The site on this target, a Bacillaceae transcriptional regulator with an XRE-family helix-turn-helix domain, poses a problem of mixed chemistry. Its helices and loops set leucine, methionine and alanine beside lysines, glutamates, an asparagine and exposed backbone groups. A binder has to cover the nonpolar surface while giving partners to the polar groups it takes out of water. Here the binder is a nanobody (VHH). All structures and outcomes below are computed, and none comes from an experiment.

Target sequence: MSRDKQIGENFAALMRHYRAKSGLTLAELSEMTDISISYLSRIEKAERLCISVQVMTEIVKALNIPNDQVLEVLGLKDGETYERCEENK

Starting nanobody: QVQLQESGGGLVQPGGSLRLSCAASGSTSSIFIMGWYRQVPGKERELVATINTNGYPLFADSARGRFTISRGNAKNTVYLQMNNLKPEDTAVYYCWSTDIYRNGIKTWGQGTQVTVSS

The predicted pose of the binder on its target:
């Protein structure tokens, strides 16, 4: 599975979870982010796997997604990898 | 068990300004997103603005550029500053919040009337 596909699927799950918490409809999210309803729907269904940083950021802000969970999806936090870092200092 | 109380509505001429306040009380530490909807009689409520826990504001098209939303400090108060008001902004404005533990359930205030007419 490509990294892009895995990131896209994980972000879709994150988006579904936080849109449910927010109580925002796709139409409302579309208006607030200026992203089309169909594009948001494809992201949320993991049918659009290549998501720009700008689009992802707008969704994250609109849905109040915690930063640490976004970092985890992007693989920037897969490092509970303290072990890899400790040898150098 | 969050309760929301709106204030600041009233009558204003076109081009004028109003500041709405929404005070949250009760289990406020569980608030997830807060914001404002408005409703013209006979129509469905429409989103005006949201503010997340980091204070990032987002606006519906009708509000962008004319309204600002901000969050007070630890008192969980949200303000909607409405500038350059137009007759089409006439509506009942409802504060709302969601809860981190109760997916999709919105808590609503009682509403405050805003009337823009000459």
């Amino acid at each position: 599975m490509s990294r892009d596909k895995q990131i896209g699927e994980n972000f879709a799950a994150l988006m579904r979870h936080y849109r449910a918490k927010s109580g925002l409809t796709l139409a409302e999210l579309s208006e607030m982010t200026d992203i089309s309803i169909s594009y948001l729907s494809r992201i949320e269904k993991a049918e659009r796997l290549c998501i720009s940083v700008q689009v992802m950021t707008e969704i994250v802000k609109a849905l109040n997604i915690p930063n640490d969970q976004v970092l985890e999806v992007l693989g920037l936090k897969d490092g509970e990898t303290y072990e890899r870092c400790e040898e150098n200092k | 068990q969050v309760q929301l109380q709106e204030s600041g509505g009233g009558l204003v001429q076109p081009g004028g300004s109003l500041r709405l306040s929404c005070a949250a009380s009760g289990s406020t530490s569980s608030i997830f997103i807060m914001g404002w909807y408005r409703q013209v009689p006979g129509k469905e409520r429409e989103l005006v603005a949201t503010i997340n826990t980091n204070g990032y504001p987002l606006f519906a098209d009708s509000a962008r550029g004319r309204f600002t939303i901000s969050r007070g400090n630890a008192k969980n108060t949200v303000y909607l500053q409405m500038n350059n008001l137009k007759p089409e902004d006439t509506a009942v404005y409802y504060c709302w919040s969601t809860d981190i533990y109760r997916n999709g359930i919105k808590t609503w205030g009682q509403g405050t009337q805003v009337t823009v007419s000459s």

Residues are numbered sequentially along each chain, without an antibody scheme. At the start, the nanobody's CDR1 lies against target Tyr18, Lys21, Ser22, Leu63 and Asn64. CDR2 reaches target Met32, Lys61, Ala62 and Asn64, CDR3 follows the target from Ala20 to Leu24, and the framework meets target Glu28, Glu31 and Met32. Every swap is in the nanobody, and each variant is compared with the parent sequence, meaning the best design up to that point.

Phe59→Ile, Ile100→Val and Gly104→Pro together rank far lower. In the parent sequence, Ile100 and Gly104 hydrogen-bond through their backbones to target Lys21 and Ala20, respectively, while Phe59 only grazes the target. The variant cannot be placed reliably. Proline lacks an amide hydrogen and restricts the backbone, so it may disrupt the CDR3 pairing, though its effect is not isolated.

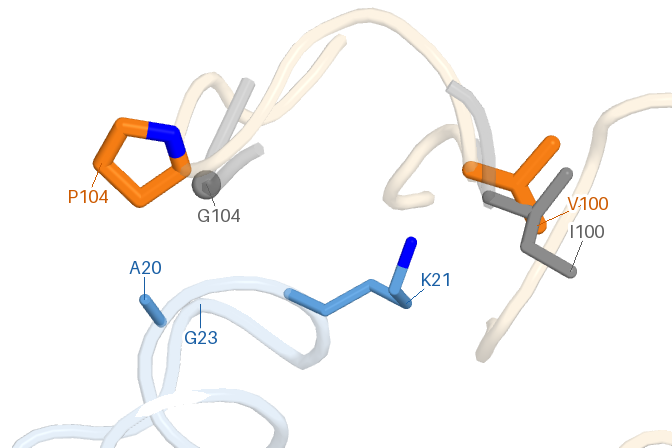
Gly104→Pro and Ile100→Val beside target Ala20, Lys21 and Gly23, with old side chains in gray, new ones in orange and target residues in blue. These views use one predicted model apiece and draw its polar contacts as dashes; the discussion ignores those that don't recur across predictions.

With Thr50→Asn, Ile100→Tyr and Gly104→Ser, the modelled interface deteriorates sharply, leaving no dependable pose. Binder Thr50 normally rests on target Met32, and asparagine is a more polar partner for that thioether. The other swaps enlarge CDR3 residues whose backbones bond to target Lys21 and Ala20. Either disturbance could be responsible.

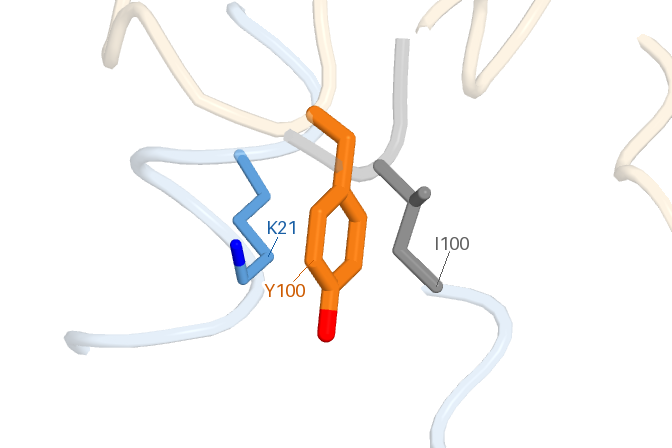
Ile100→Tyr next to target Lys21.

Asn52→Asp alone is predicted to destabilize the complex. Binder Asn52 hydrogen-bonds to the backbone of target Lys61 and lies against target Asn64. Aspartate has nearly the same shape, but its charged side chain cannot donate a hydrogen bond. The variant's placement is uncertain, so the loss of a donor to a backbone carbonyl is an inference.

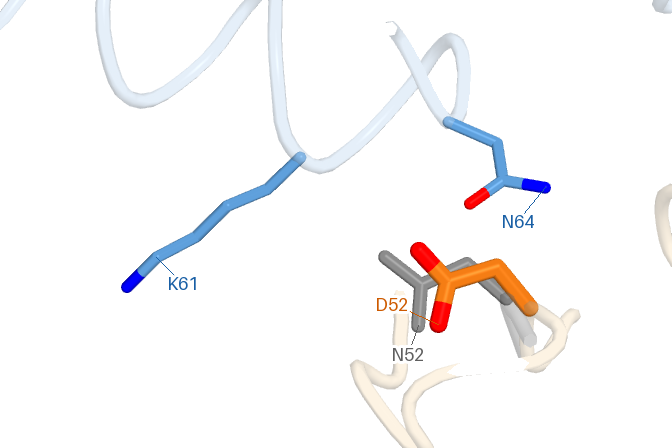
Asn52→Asp laid onto the parent's pose, near target Lys61 and Asn64.

The combination of Ile33→Leu, Asn103→Phe and Gly104→Ser is far inferior by the score. In the parent sequence, Ile33 touches target Ser22, Leu63 and Asn64, and Asn103 hydrogen-bonds to target Lys21. A phenyl ring cannot make that bond, and serine may resist a backbone shape that glycine adopts easily. No trustworthy structure emerges to distinguish these explanations.

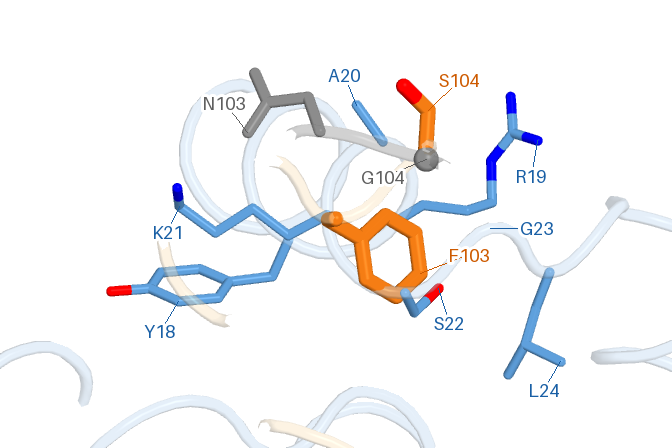
Asn103→Phe and Gly104→Ser overlaid on the parent's pose, along target Tyr18 to Leu24.

Leu58→Asn ranks about level with the parent sequence and is not kept. Asparagine at this CDR2 position sits against target Met32 and Ala62 just as leucine does, suggesting that the spot does not require a hydrocarbon. Elsewhere, binder Thr98 takes over from Ile33 in contacting target Ser22, and binder Gly104 adds a backbone bond to target Lys21, with no net benefit.

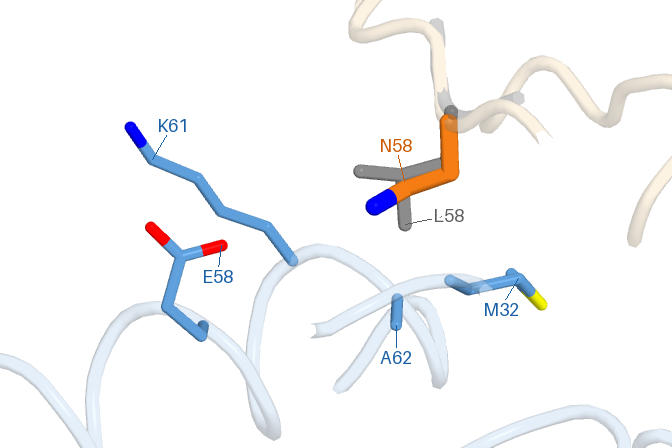
Leu58→Asn among target Met32, Glu58, Lys61 and Ala62.

Phe32→Tyr, Asn52→Thr and Asn103→Asp are together predicted to diminish binding greatly. Binder Phe32 nestles among target Tyr18, Lys21, Ser22 and Asn64, where an added hydroxyl might not fit. Threonine may fall short of the target Lys61 backbone that binder Asn52 reaches, and aspartate alters the partner of target Lys21. The new contacts cannot be established, nor the blame divided.

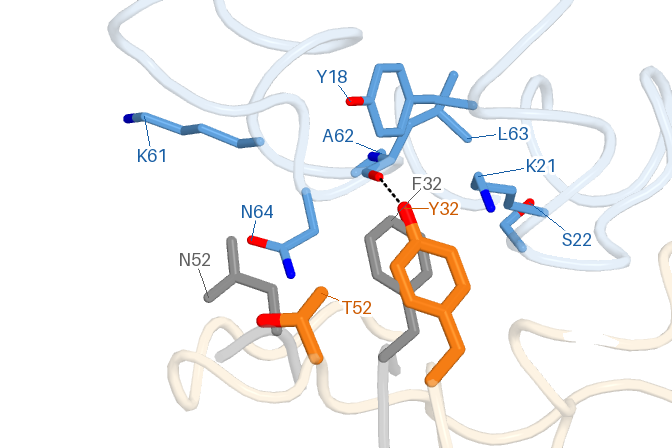
Phe32→Tyr and Asn52→Thr with target Tyr18, Lys21, Ser22 and Lys61 to Asn64.

With Thr53→Ser, Thr98→Ser and Asn103→Asp, the modelled interface improves, and all three swaps enter the parent sequence. Binder Ser53 keeps the hydrogen bond to target Asn64, and Ser98 settles against target Ser22, which threonine only brushed. Binder Asp103 turns a hydrogen bond with target Lys21 into a salt bridge and also touches target Ala20. Charge pairing is an attractive explanation, although the serines may contribute. The result also suggests that Asp103 was not by itself the trouble in the preceding variant.

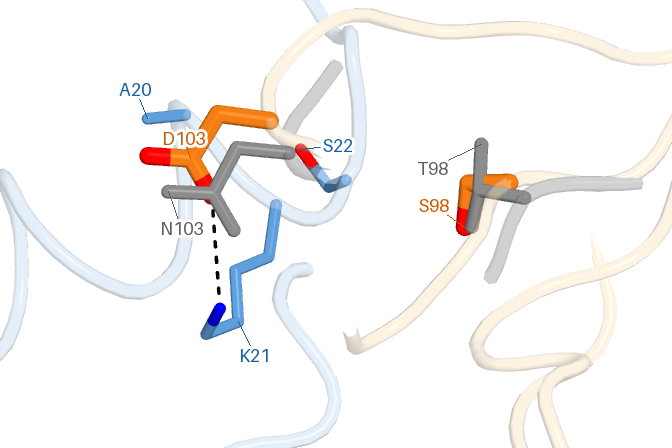
Asn103→Asp and Thr98→Ser beside target Ala20, Lys21 and Ser22.

A variant carrying Ser53→Arg, Tyr56→Trp and Ser98→Ala ranks much lower and has no well-defined pose. In the parent sequence, these positions meet target Asn64, Lys61 and Ser22, respectively. Arginine replaces a small hydrogen-bonding group with a long cation near a target lysine, a plausible liability, but the larger ring and the hydroxyl lost at position 98 may also matter.

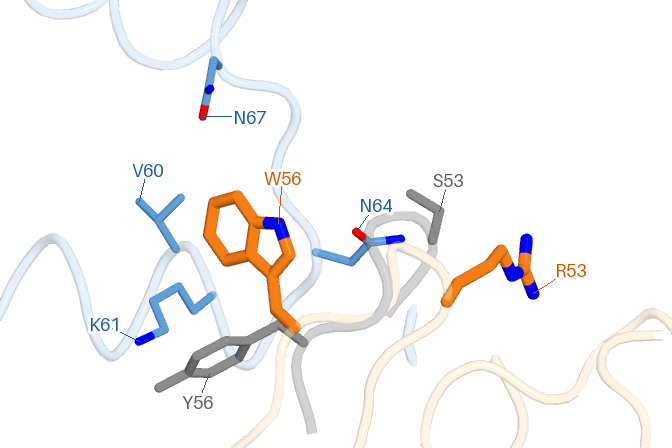
Tyr56→Trp and Ser53→Arg near target Val60, Lys61, Asn64 and Asn67.

Ile33→Leu on its own is predicted to stabilize the complex and is carried forward. Isoleucine at this CDR1 position contacts target Ser22, Leu63 and Asn64, whereas leucine meets target Leu24. Moving the branch one carbon away from the backbone preserves size and hydrophobicity, so the gain probably comes from shape. The earlier setback involving Leu33 more likely arose from the accompanying CDR3 swaps.

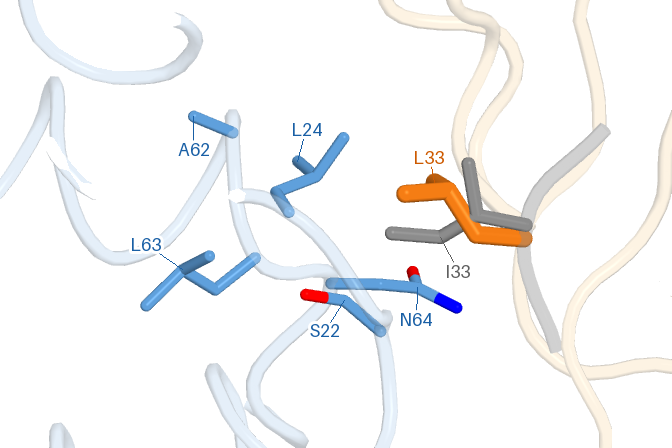
Ile33→Leu among target Ser22, Leu24, Ala62, Leu63 and Asn64.

Tyr56→Trp, Leu58→Tyr and Phe59→Tyr give a variant that is inferior by the score. Binder Trp56 still lies on target Lys61, Tyr58 adds that lysine to its contacts with target Met32 and Ala62, and Tyr59 remains marginal, skimming target Glu31. These contacts do not explain the decline, but larger CDR2 side chains bring no advantage in this combination.

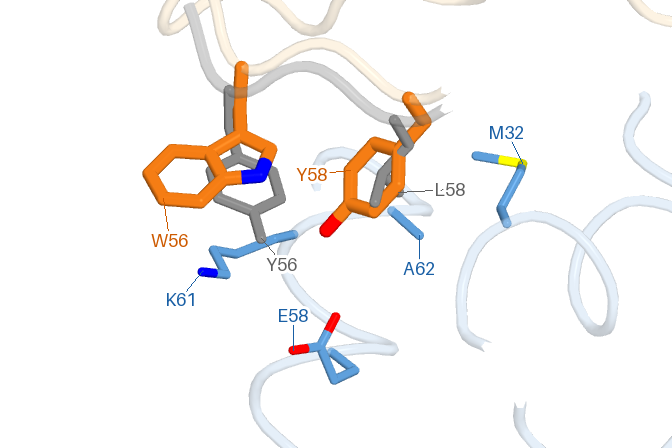
Leu58→Tyr and Tyr56→Trp facing target Met32, Glu58, Lys61 and Ala62.

Tyr56→Leu, Leu58→Asp and Ser98→Asn are predicted to destabilize the complex severely, and no credible arrangement is found. The swaps remove the ring lying on target Lys61, put a charge against target Met32 and Ala62, and enlarge the residue beside target Ser22. A carboxylate could be costly on that nonpolar patch, especially with target Glu58 nearby, though it is not tested alone.

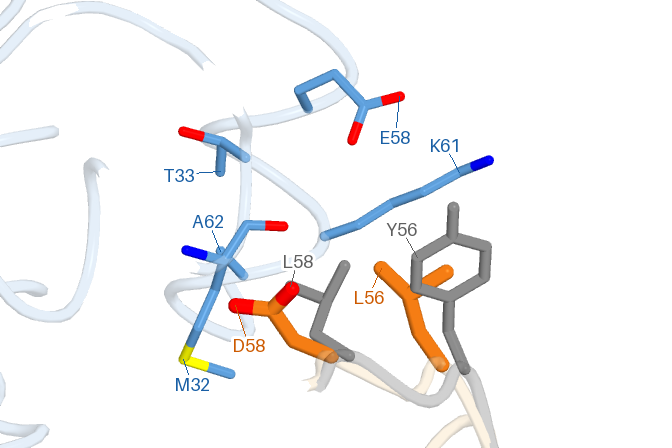
Leu58→Asp and Tyr56→Leu superimposed on the parent's pose, near target Met32, Glu58, Lys61 and Ala62.

Asp99→Tyr, in CDR3, ranks far lower. Both side chains make only glancing contact with target Lys21, and the one visible loss is the contact of binder Asp103 with target Ala20. That seems too little to explain so large a drop. Aspartate may help to hold the loop's shape or complement the nearby positive charge.

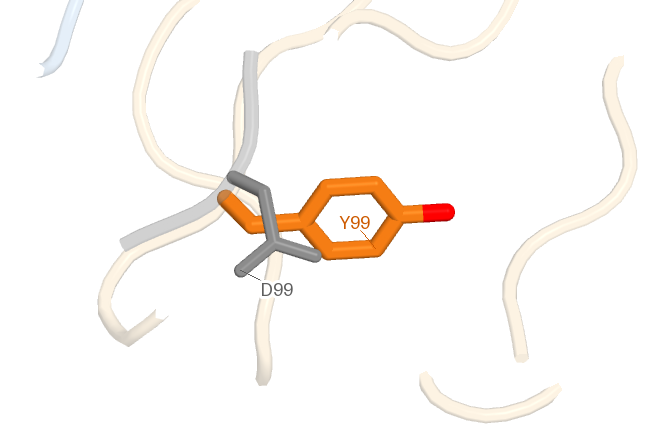
Asp99→Tyr, with no target residue close enough to be drawn.

After Asn52→Arg, Leu58→Phe and Ser98→Gln, the modelled interface deteriorates badly. Each swap enlarges a residue already touching the target: position 52 at target Lys61 and Asn64, position 58 at target Met32 and Ala62, and position 98 at target Ser22. Crowding and loss of the Asn52 hydrogen bond are reasonable guesses, but the pose is too uncertain to confirm either.

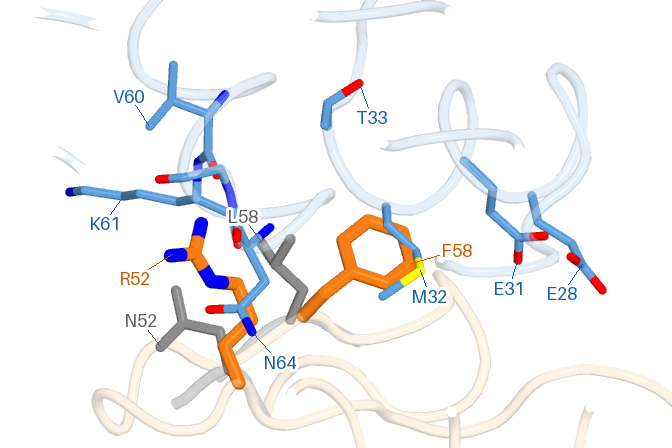
Asn52→Arg and Leu58→Phe laid onto the parent's pose, with target residues including Met32, Lys61 and Asn64.

Thr28→Ile, Leu58→Asn and Ile100→Trp are together predicted to boost binding, and the variant becomes the parent sequence. Binder Trp100 retains the backbone bond to target Lys21 and adds packing against that lysine and target Pro66, both of which offer aliphatic surface to an indole ring. Binder Phe32 picks up contacts with target Ser22 and Leu63, and Gly104 gains a backbone bond to target Lys21. Position 28 has no lasting target contact before or after, and Asn58, neutral when tried alone, stays on target Met32 and Ala62. Tryptophan is therefore a plausible contributor, but no variant isolates it.

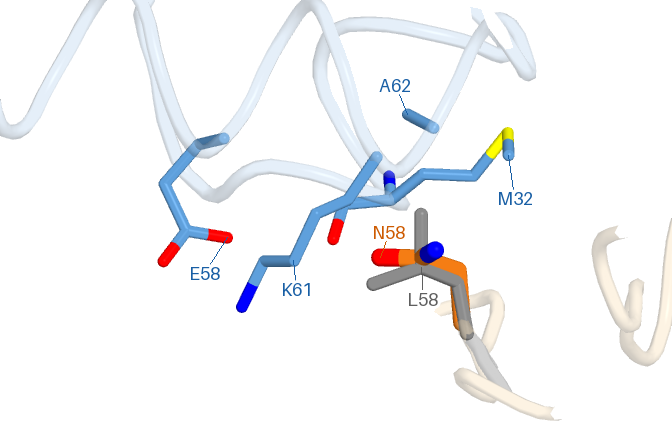
Leu58→Asn beside target Met32, Glu58, Lys61 and Ala62.

The set Phe32→Gln, Asn58→Leu and Trp100→Ile is far inferior by the score and yields no reliable complex. Isoleucine gives up the ring that covers target Lys21 and Pro66, yet Ile100 and Leu58 both belonged to earlier parents. Suspicion thus falls on glutamine, a flexible polar group replacing the phenyl ring among target Tyr18, Lys21, Ser22, Leu63 and Asn64.

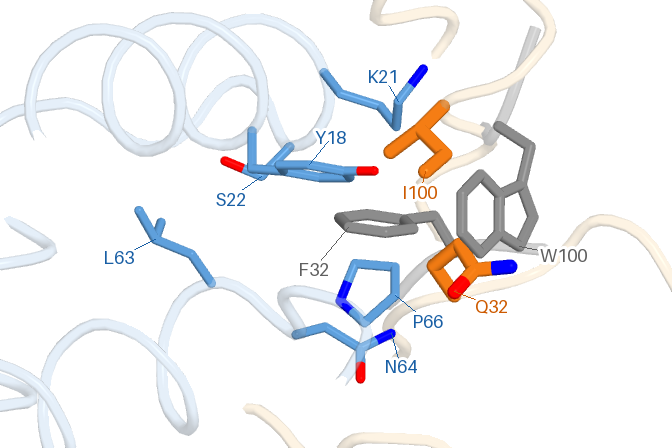
Phe32→Gln and Trp100→Ile overlaid on the parent's pose, among target Tyr18, Lys21, Ser22, Leu63, Asn64 and Pro66.

Phe32→Ile by itself ranks much lower. Isoleucine keeps the backbone bond to target Asn64 and the contact with target Lys21, but no longer packs against target Tyr18, Ser22, Leu63 or Asn64. Binder Trp100 now reaches target Tyr18, while Lys106 loses its packing against target Gly23. Hydrophobicity alone appears insufficient here, and the reach and flat face of the ring probably matter.

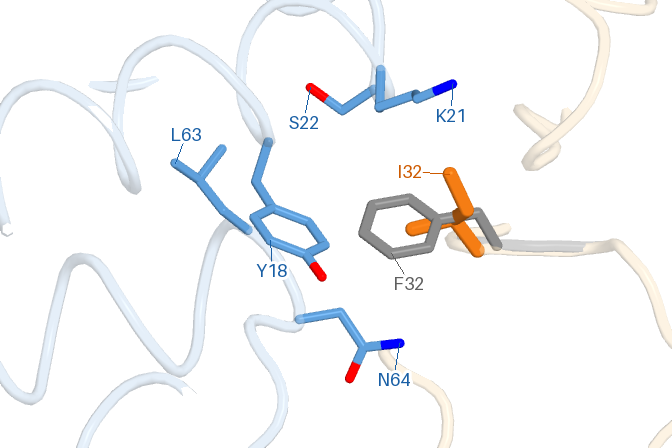
Phe32→Ile surrounded by target Tyr18, Lys21, Ser22, Leu63 and Asn64.

Lys106→Asn is predicted to diminish binding steeply. The CDR3 lysine lies along target Gly23 and hydrogen-bonds to its backbone. Asparagine can also donate a hydrogen bond, but it is shorter and uncharged. With no settled pose for the variant, lost reach and lost charge both remain possible causes.

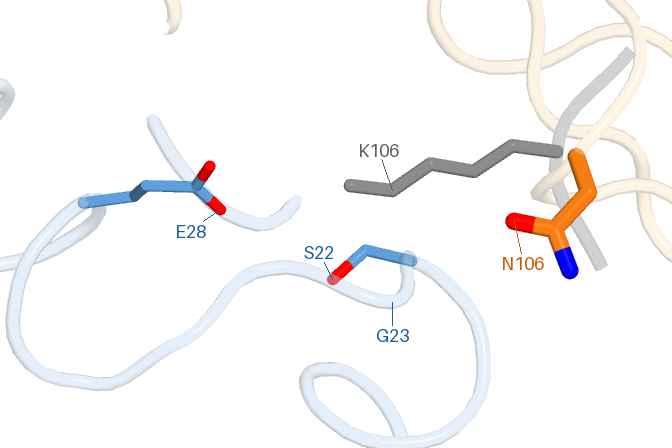
Lys106→Asn superimposed on the parent's pose, near target Ser22, Gly23 and Glu28.

With Thr50→Met, Ser53→Thr and Arg102→Lys, the modelled interface deteriorates greatly. Binder Met50 touches target Leu24 and Ala62 as well as Met32. Binder Thr53 keeps a hydrogen bond to target Asn64 but loses the backbone bond that serine makes, and Lys102 gives up a faint contact with target Lys21. Methionine may wedge the surfaces apart, although the swaps cannot be separated. Touching more residues need not mean a better fit.

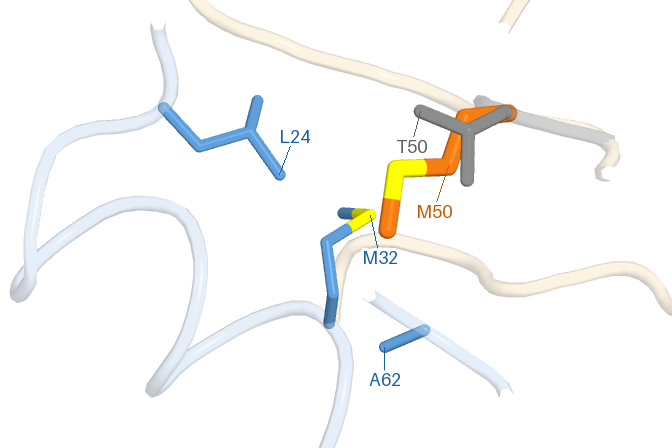
Thr50→Met against target Leu24, Met32 and Ala62.

The best design overall carries Thr28→Ile, Ile33→Leu, Thr53→Ser, Leu58→Asn, Thr98→Ser, Ile100→Trp and Asn103→Asp. It ranks far higher than the starting nanobody, and its interface is predicted with confidence. In this model, binder Leu33 rests on target Asn64, so its earlier contact with target Leu24 may not be what favors it.

Final nanobody: QVQLQESGGGLVQPGGSLRLSCAASGSISSIFLMGWYRQVPGKERELVATINSNGYPNFADSARGRFTISRGNAKNTVYLQMNNLKPEDTAVYYCWSSDWYRDGIKTWGQGTQVTVSS

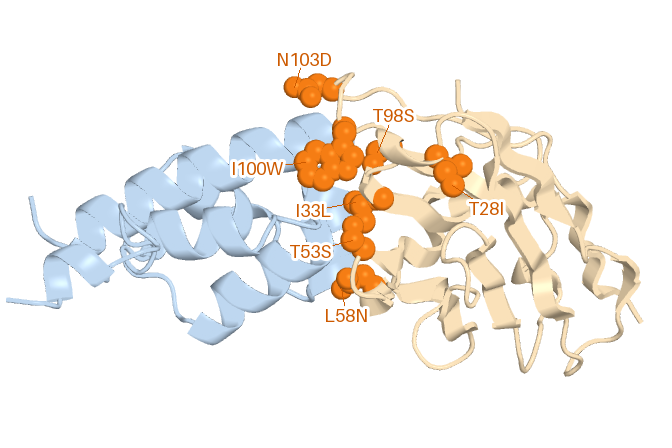
The whole final complex, with the target in pale blue, the binder in pale orange and side chains that differ from the start as orange spheres.

Against this target, the predictions favor phenylalanine at binder position 32, spanning target Tyr18, Lys21, Ser22, Leu63 and Asn64, with leucine beside it at 33. Around target Lys21, the preferred CDR3 combines a broad ring at 100, a carboxylate at 103 and glycine at 104 for backbone pairing. It also has a small serine at 98, retains Asp99 despite its slight contact, and uses Lys106 to reach the backbone of target Gly23.

In CDR2, the models prefer compact residues: Thr50 on target Met32, Asn52 bonding to the backbone of target Lys61, and Ser53 bonding to target Asn64. Position 58 accepts leucine or asparagine, and Tyr56 covers target Lys61. Framework Tyr37, Leu47, Asp61 and Arg64 meet the target's Glu28 to Met32 stretch, but remain untested. Single swaps argue against aspartate at 52, isoleucine at 32, tyrosine at 99 and asparagine at 106. Combined swaps suggest, less firmly, avoiding replacement of Gly104, a charge at 58 and extra bulk across CDR2.